# Nanobody variants against YffB

The target is the bacterial protein YffB.

Target sequence: MKLYGIPNCNTVKKARTWLDENSVAYEFHDFKKLGIDEATIKQWLTQQPWDKLVNRAGMTWRNLSDAEIATVTDNLSAMQLMMTKTSVIKRPLLVKDDSLLALGFDEATYQQLFNH

Starting nanobody, numbered sequentially rather than by an antibody scheme: EVQLVESGGGLVQPGGSLRLSCAASGFTFSNYIMSWVRQAPGKGLEWIGNINIDGRTHYNPSLKSLVTISRDNSKNTLYLQMNSLRAEDTATYYCARNALLQNDLMDIWGQGTTVTVSS

Computed backbone of the complex, before any changes:
């Protein structure tokens, strides 16, 4: 089980707290320290289109120039953006054996996946 | 390719028990919530219950006393144990995979196995 995100994000903190309180083992992947590799993003894009993985409501996206936004039109161009500016990726991502189990934190979703 | 195949259906007497199996292939079985659904002749689909990725079950309250769902991830197999069967439990029983990220949506279905409860 891997949880991908940024440790100072409120939604990531909520997810980590829930997992810890419910005794669900996970490895945390800090985007700011570790970045993300192309193979991992490609695997996610086989499961969800790029517009589901990119947070267009966040500051990283909103700070892009109009020219930069115009280049992001498909999975390939979005992957390039996600690798160079990992803060644009929706967080947290909960992953098991390459399967995207959850995007963001929703307690009802985490309850459905696990238990207690 | 992604496939679910149910087995174990047949004729059973009232009060009897039956165990259905669902063999999964073509996907990582242990990462999916799995469901059982039934359809009595001339009726709509009735959700029986599901089992999550750590083995916890959730049941339709009207059926909770009659059924037990289990899974064996090492065999990629889902099970439905049914007890104290009645004529109204006559139905086609379907195994279904719940979609990732939309866990209330069942995206892959088996062809079903028929259970007939009759004297």
């Amino acid at each position: 089980m891997k949880l991908y995100g940024i440790p100072n994000c409120n939604t990531v903190k909520k997810a980590r707290t829930w997992l810890d309180e419910n005794s669900v083992a996970y490895e945390f992947h800090d985007f700011k320290k570790l970045g993300i590799d192309e193979a991992t993003i490609k695997q996610w894009l086989t499961q969800q289109p790029w517009d589901k993985l990119v947070n267009r409501a966040g500051m990283t996206w909103r700070n892009l120039s109009d020219a930069e936004i115009a280049t992001v039109t498909d999975n390939l161009s979005a992957m390039q953006l996600m690798m160079t500016k990992t803060s644009v990726i929706k967080r947290p991502l909960l992953v098991k054996d390459d399967s995207l189990l959850a995007l963001g934190f929703d307690e009802a979703t985490y309850q459905q996946l696990f238990n207690h | 390719e992604v496939q679910l195949v149910e087995s174990g259906g047949g004729l059973v007497q009232p009060g009897g028990s039956l165990r259905l199996s669902c063999a999964a292939s073509g996907f990582t079985f242990s990462n999916y919530i799995m469901s059982w659904v039934r359809q009595a002749p001339g009726k709509g689909l009735e959700w029986i219950g599901n089992i999550n990725i750590d083995g916890r079950t959730h049941y339709n309250p009207s059926l909770k006393s009659l059924v037990t769902i289990s899974r064996d991830n090492s065999k990629n197999t889902l099970y439905l144990q049914m007890n104290s069967l009645r004529a109204e439990d006559t139905a086609t029983y379907y195994c279904a995979r719940n979609a990732l990220l939309q866990n209330d949506l069942m995206d892959i279905w088996g062809q079903g196995t028929t259970v007939t409860v009759s004297s």

All structures and binding outcomes here are computed predictions, not measurements.

## 1. N52F

Problem: Classify the binder's N52F swap, in CDR2, as affinity-enhancing, affinity-reducing or neutral.

Solution: Affinity-reducing, by prediction. A small polar amide gives way to a bulky aromatic ring. Neither version can be placed reliably on the target, so no contacts explain the drop. The starting sequence remains the working design.

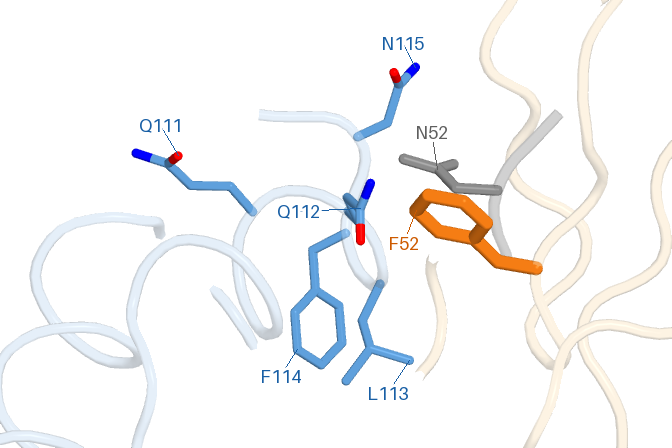
N52F, with the old side chain in gray, the new one in orange and target residues Q111 to N115 in blue. Here and below, any dashes link polar atoms that lie close in one sampled model; the text counts only contacts that most of the models share.

## 2. N103L

Problem: Is N103L, in CDR3, likely to make the binder stickier toward the target?

Solution: Yes, it is predicted to be stickier. The binder previously had no dependable placement, but its new leucine rests against target helix residues T109, Q112 and L113. A nonpolar side chain probably suits this patch better than an amide, which is costly to pull out of water. N103L joins the working design.

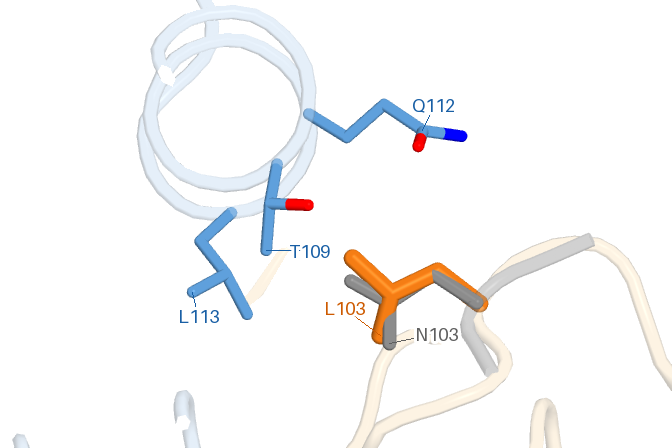
N103L beside target T109, Q112 and L113.

## 3. L103P

Problem: Explain what L103P, at the same CDR3 position, does to binding.

Solution: It greatly impairs predicted binding. Leucine lies against target T109, Q112 and L113, whereas the proline variant has no reliable bound arrangement. Proline has less reach and restricts the backbone, so it may both remove the packing and distort the loop. The working design keeps L103.

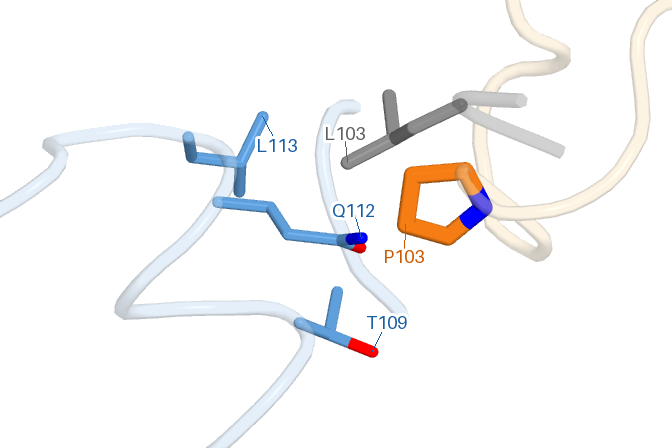
L103P with target T109, Q112 and L113.

## 4. L100M

Problem: Tell me what L100M, in the binder's CDR3, does to affinity for the target.

Solution: It lowers predicted affinity sharply. Binder L100 touches target S99, and with methionine the binder's placement becomes uncertain. That modest contact hardly explains so large a loss. Perhaps leucine's shape supports the loop in a way that flexible methionine cannot. The swap is dropped.

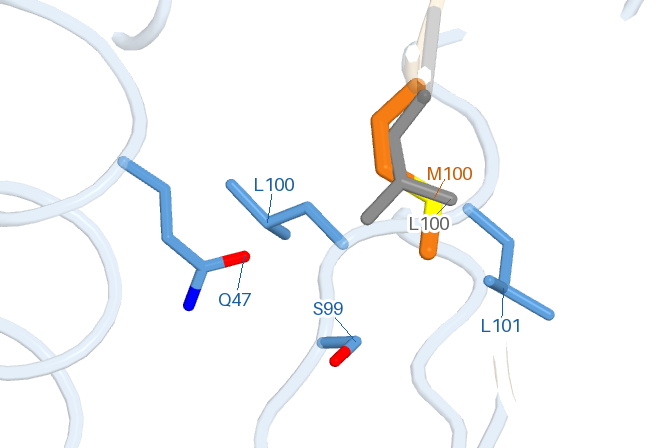
L100M near target Q47, S99, L100 and L101.

## 5. R56N

Problem: Is the binder's R56N swap, in CDR2, affinity-enhancing, affinity-reducing or neutral?

Solution: Strongly affinity-enhancing, as modelled. Arginine leans against target N115. Asparagine keeps that contact, also touches target H116 and hydrogen-bonds to the backbone of target F114. Nearby, binder N52 gains a hydrogen bond to the backbone of target N115. Removing the long, charged side chain may let CDR2 settle against the end of the target chain. R56N is carried forward.

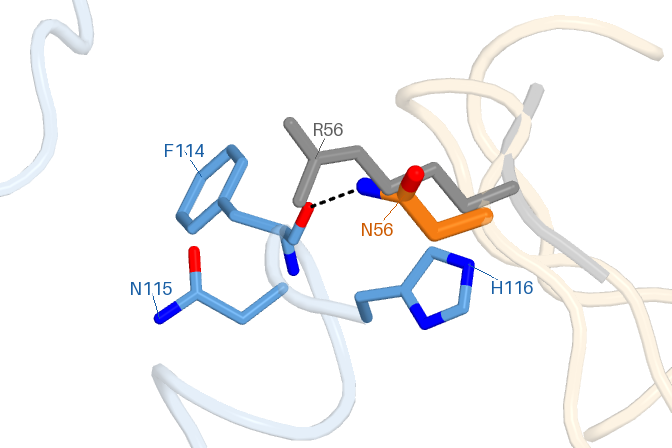
R56N alongside target F114, N115 and H116.

## 6. D54L

Problem: Is the binder likely to be stickier with D54L in CDR2?

Solution: Yes, tighter binding is expected. Both residues contact target F114, but leucine offers that aromatic residue a hydrophobic partner in place of a charged carboxylate. This better match plausibly outweighs the loss of a hydrogen bond between the backbone of binder S30 and target K96. The working design takes on D54L.

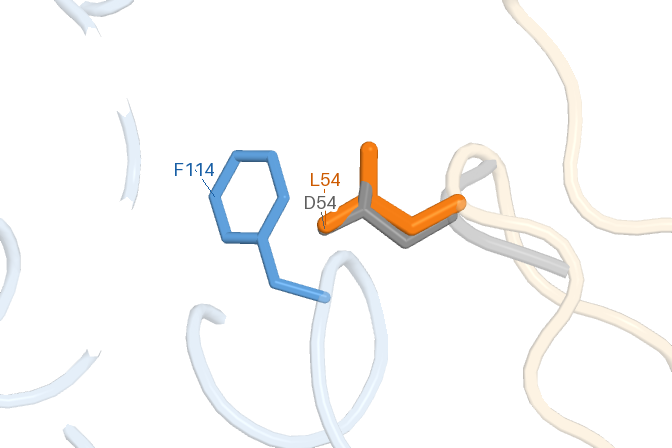
D54L next to target F114.

## 7. I53Y

Problem: Explain how I53Y, in the binder's CDR2, affects binding.

Solution: It severely impairs modelled binding. Isoleucine nestles against target L113 and F114 and makes a backbone-to-backbone hydrogen bond with L113. Tyrosine touches target L101 and L113 but loses that bond and the F114 contact.

The losses spread: binder I33 leaves target Q112, binder N52 loses its hydrogen bond to that residue's backbone, and binder N56 leaves target N115. The large ring probably pushes the loop out of position. The working design keeps I53.

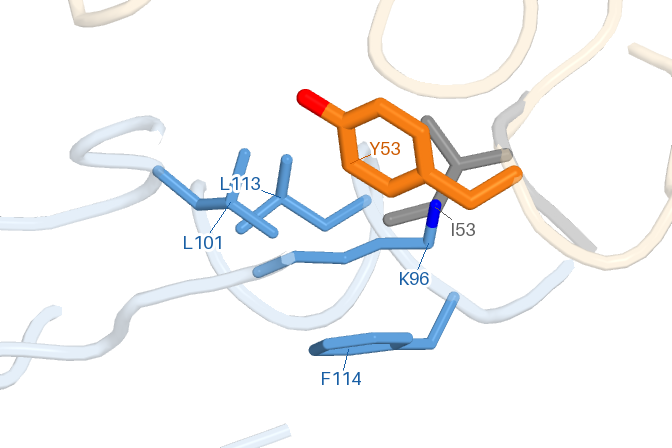
I53Y among target K96, L101, L113 and F114.

## 8. N56Y

Problem: Tell me what N56Y, in the binder's CDR2, does to affinity.

Solution: It leaves predicted affinity about the same. Tyrosine lies against target F114, N115 and H116, but the hydrogen bonds from binder positions 56 and 52 to the F114 backbone disappear. Broader packing may compensate. Since asparagine and tyrosine both serve, the earlier gain here may owe more to removing arginine than to small size or a particular bond. N56 stays.

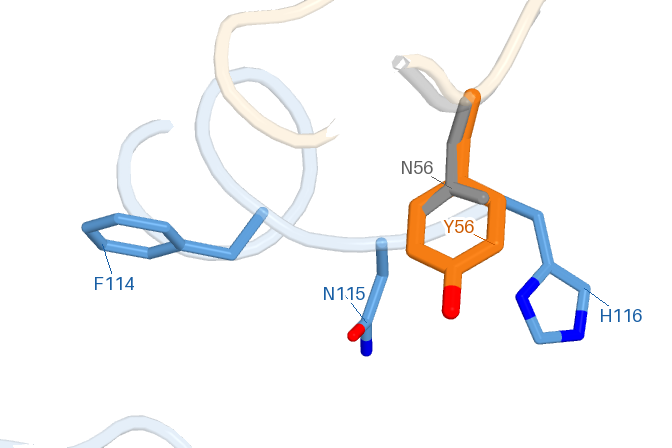
N56Y with target F114, N115 and H116.

## 9. L100I

Problem: Classify the binder's L100I swap, in CDR3, as affinity-enhancing, affinity-reducing or neutral.

Solution: Affinity-reducing, in the prediction. In the current working design, leucine only grazes target S99, L100 and L101, while isoleucine sits against target L101. These contacts do not account for the decline. As with methionine, the altered side-chain shape may suit the loop less well. The binder retains L100.

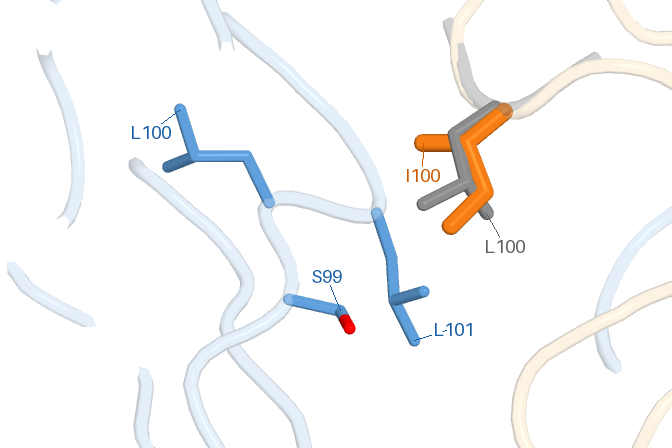
L100I beside target S99, L100 and L101.

## 10. D104Q

Problem: Is D104Q, in CDR3, likely to make the binder stickier?

Solution: No, predicted binding is essentially unchanged. Aspartate and glutamine each hydrogen-bond to target Q112. This suggests that a polar partner is enough here and that the negative charge adds little. The working design keeps D104.

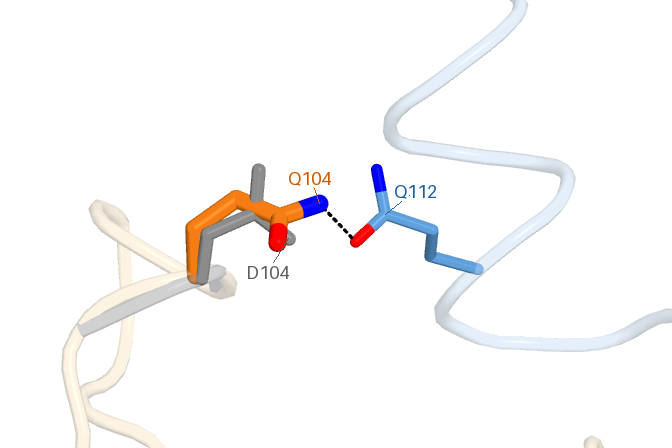
D104Q next to target Q112.

## 11. L103T

Problem: Explain what L103T, in the binder's CDR3, does to binding.

Solution: It impairs computed binding. Threonine forms a hydrogen bond to target Q112 but gives up leucine's packing against target T109, Q112 and L113. Together with the asparagine and proline results, this suggests that the helix surface favors a hydrophobic side chain long enough to cover it. The swap is not kept.

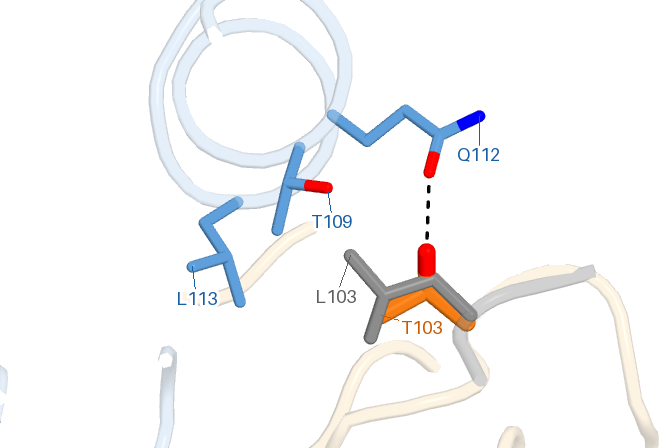
L103T near target T109, Q112 and L113.

## 12. H58K

Problem: What does H58K, in the binder's CDR2, do to affinity for the target?

Solution: It leaves expected affinity roughly where it was. Histidine hydrogen-bonds to the backbone of target N115 and H116 and rests against H116, which lysine merely brushes. Those bonds may be worth little because they lie at the tip of the target chain, where water could readily replace them. H58 remains in the working design.

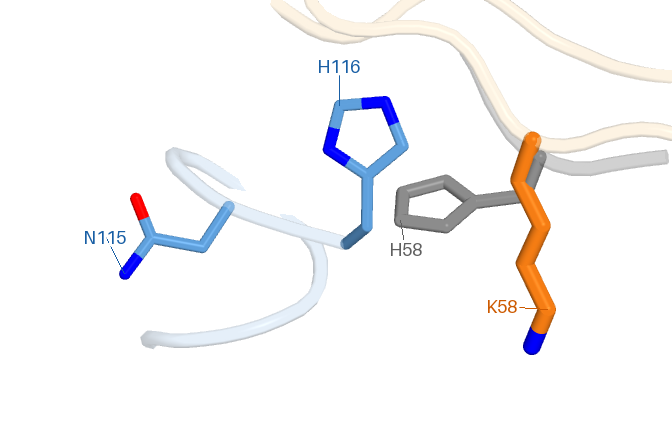
H58K alongside target N115 and H116.

## 13. L101G

Problem: Does the binder's L101G swap, in CDR3, count as affinity-enhancing, affinity-reducing or neutral?

Solution: Strongly affinity-reducing, as computed. Binder L101 contacts target Q48 and the target strand residues L100, L101, A102 and L103. With glycine, no trustworthy placement emerges. Removing the side chain probably takes away a hydrophobic anchor, and glycine's flexibility may loosen the loop too. The leucine is retained.

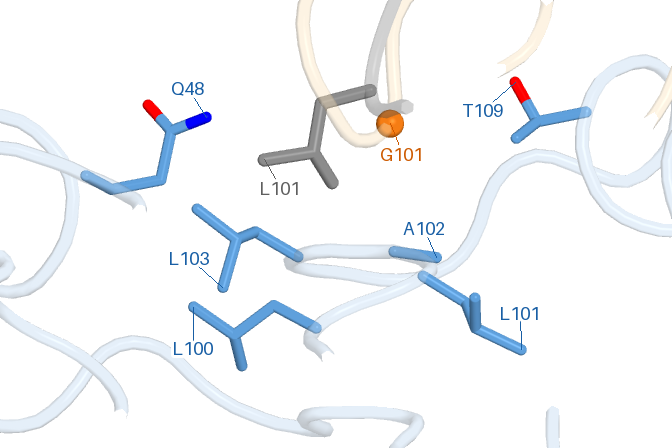
L101G among target Q48, L100, L101, A102, L103 and T109.

## 14. I53F

Problem: Is I53F, in CDR2, likely to make the binder stickier toward the target?

Solution: No, it is predicted to be far less sticky. Phenylalanine keeps isoleucine's contacts with target L113 and F114 and also reaches target M1, K96 and L101. However, the backbone hydrogen bond with target L113 is lost, as is the bond from binder N52 to the backbone of target Q112. Like tyrosine, this ring seems to disrupt the backbone pairing, and extra contacts do not make up for it. I53 stays.

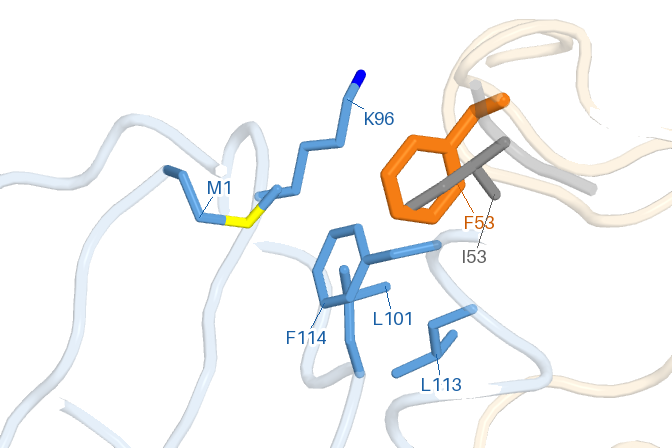
I53F with target M1, K96, L101, L113 and F114.

## 15. I53T

Problem: Explain how I53T, at the same binder position, affects binding.

Solution: It greatly impairs predicted binding. Threonine preserves the backbone pairing with target L113 and adds a hydrogen bond to that backbone, but loses isoleucine's packing against target L113 and F114. Target K96 also trades a hydrogen bond with binder N31 for one with the backbone of binder S30. Backbone pairing alone appears insufficient without a nonpolar side chain that fits. The working design is unchanged.

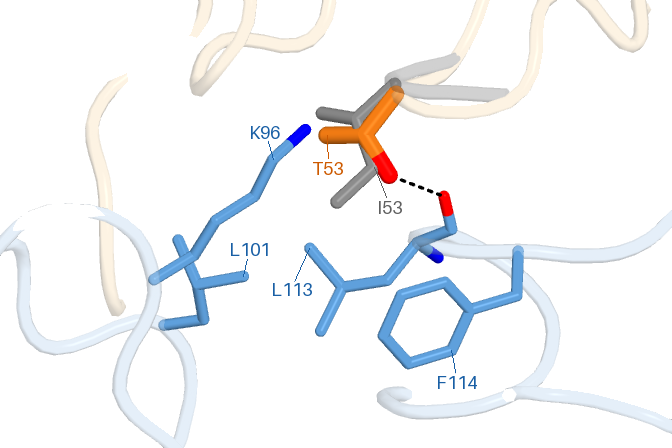
I53T near target K96, L101, L113 and F114.

## 16. N52T

Problem: Tell me what N52T, in the binder's CDR2, does to affinity.

Solution: It lowers modelled affinity. Asparagine hydrogen-bonds to the target backbone at Q112, F114 and N115. Threonine still touches target L113 and F114 but keeps only the bond to F114. Binder I53 also loses its packing against target L113, and binder N56 against target H116. The amide, with separate donor and acceptor groups, probably helps seat the whole loop. N52 is kept.

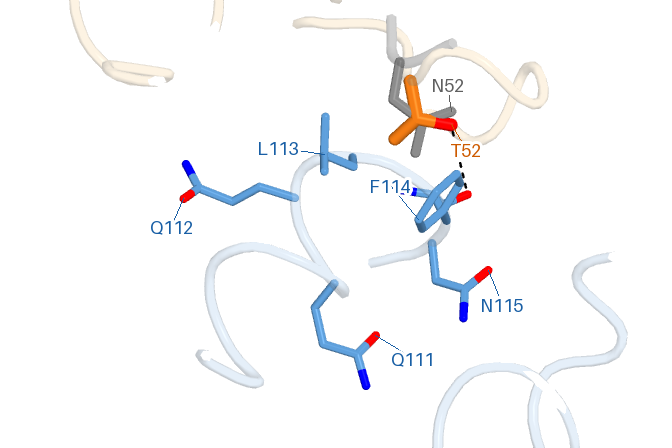
N52T beside target residues Q111 to N115.

## What the target wants from a binder

The best design overall carries D54L, R56N and N103L. It is predicted to bind far better than the start, and its interface is modelled with confidence.

Final sequence: EVQLVESGGGLVQPGGSLRLSCAASGFTFSNYIMSWVRQAPGKGLEWIGNINILGNTHYNPSLKSLVTISRDNSKNTLYLQMNSLRAEDTATYYCARNALLQLDLMDIWGQGTTVTVSS

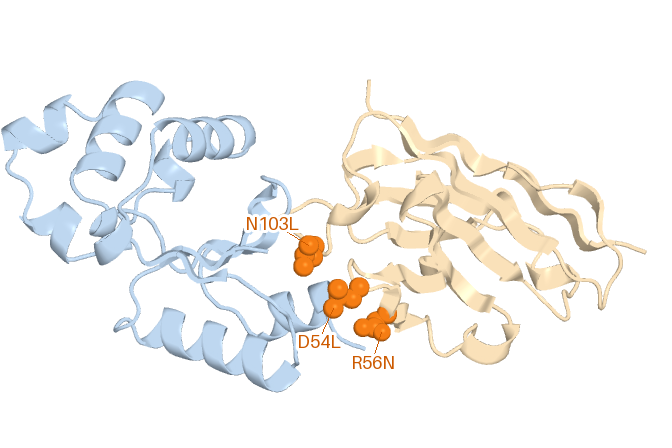
The final complex, with the target in pale blue, the binder in pale orange and the side chains changed by D54L, R56N and N103L as orange spheres.

The predictions favor a CDR2 that follows the backbone at the target's C-terminal end while covering target L113 and F114. Binder N52 supplies an amide for hydrogen bonds, I53 combines compact hydrophobic packing with backbone pairing, and L54 adds nonpolar contact. Binder position 56 does better with uncharged asparagine or tyrosine than with arginine.

In CDR3, they favor leucine at binder position 101, against the target strand, and at 103, against the helix. Leucine is also preferred at binder position 100, despite its light contact. The binder tolerates lysine at 58 and glutamine at 104.

The binder choices to avoid, by these predictions, are aromatic rings or threonine at 53, phenylalanine or threonine at 52, aspartate at 54, methionine or isoleucine at 100, glycine at 101, and proline or small polar residues at 103.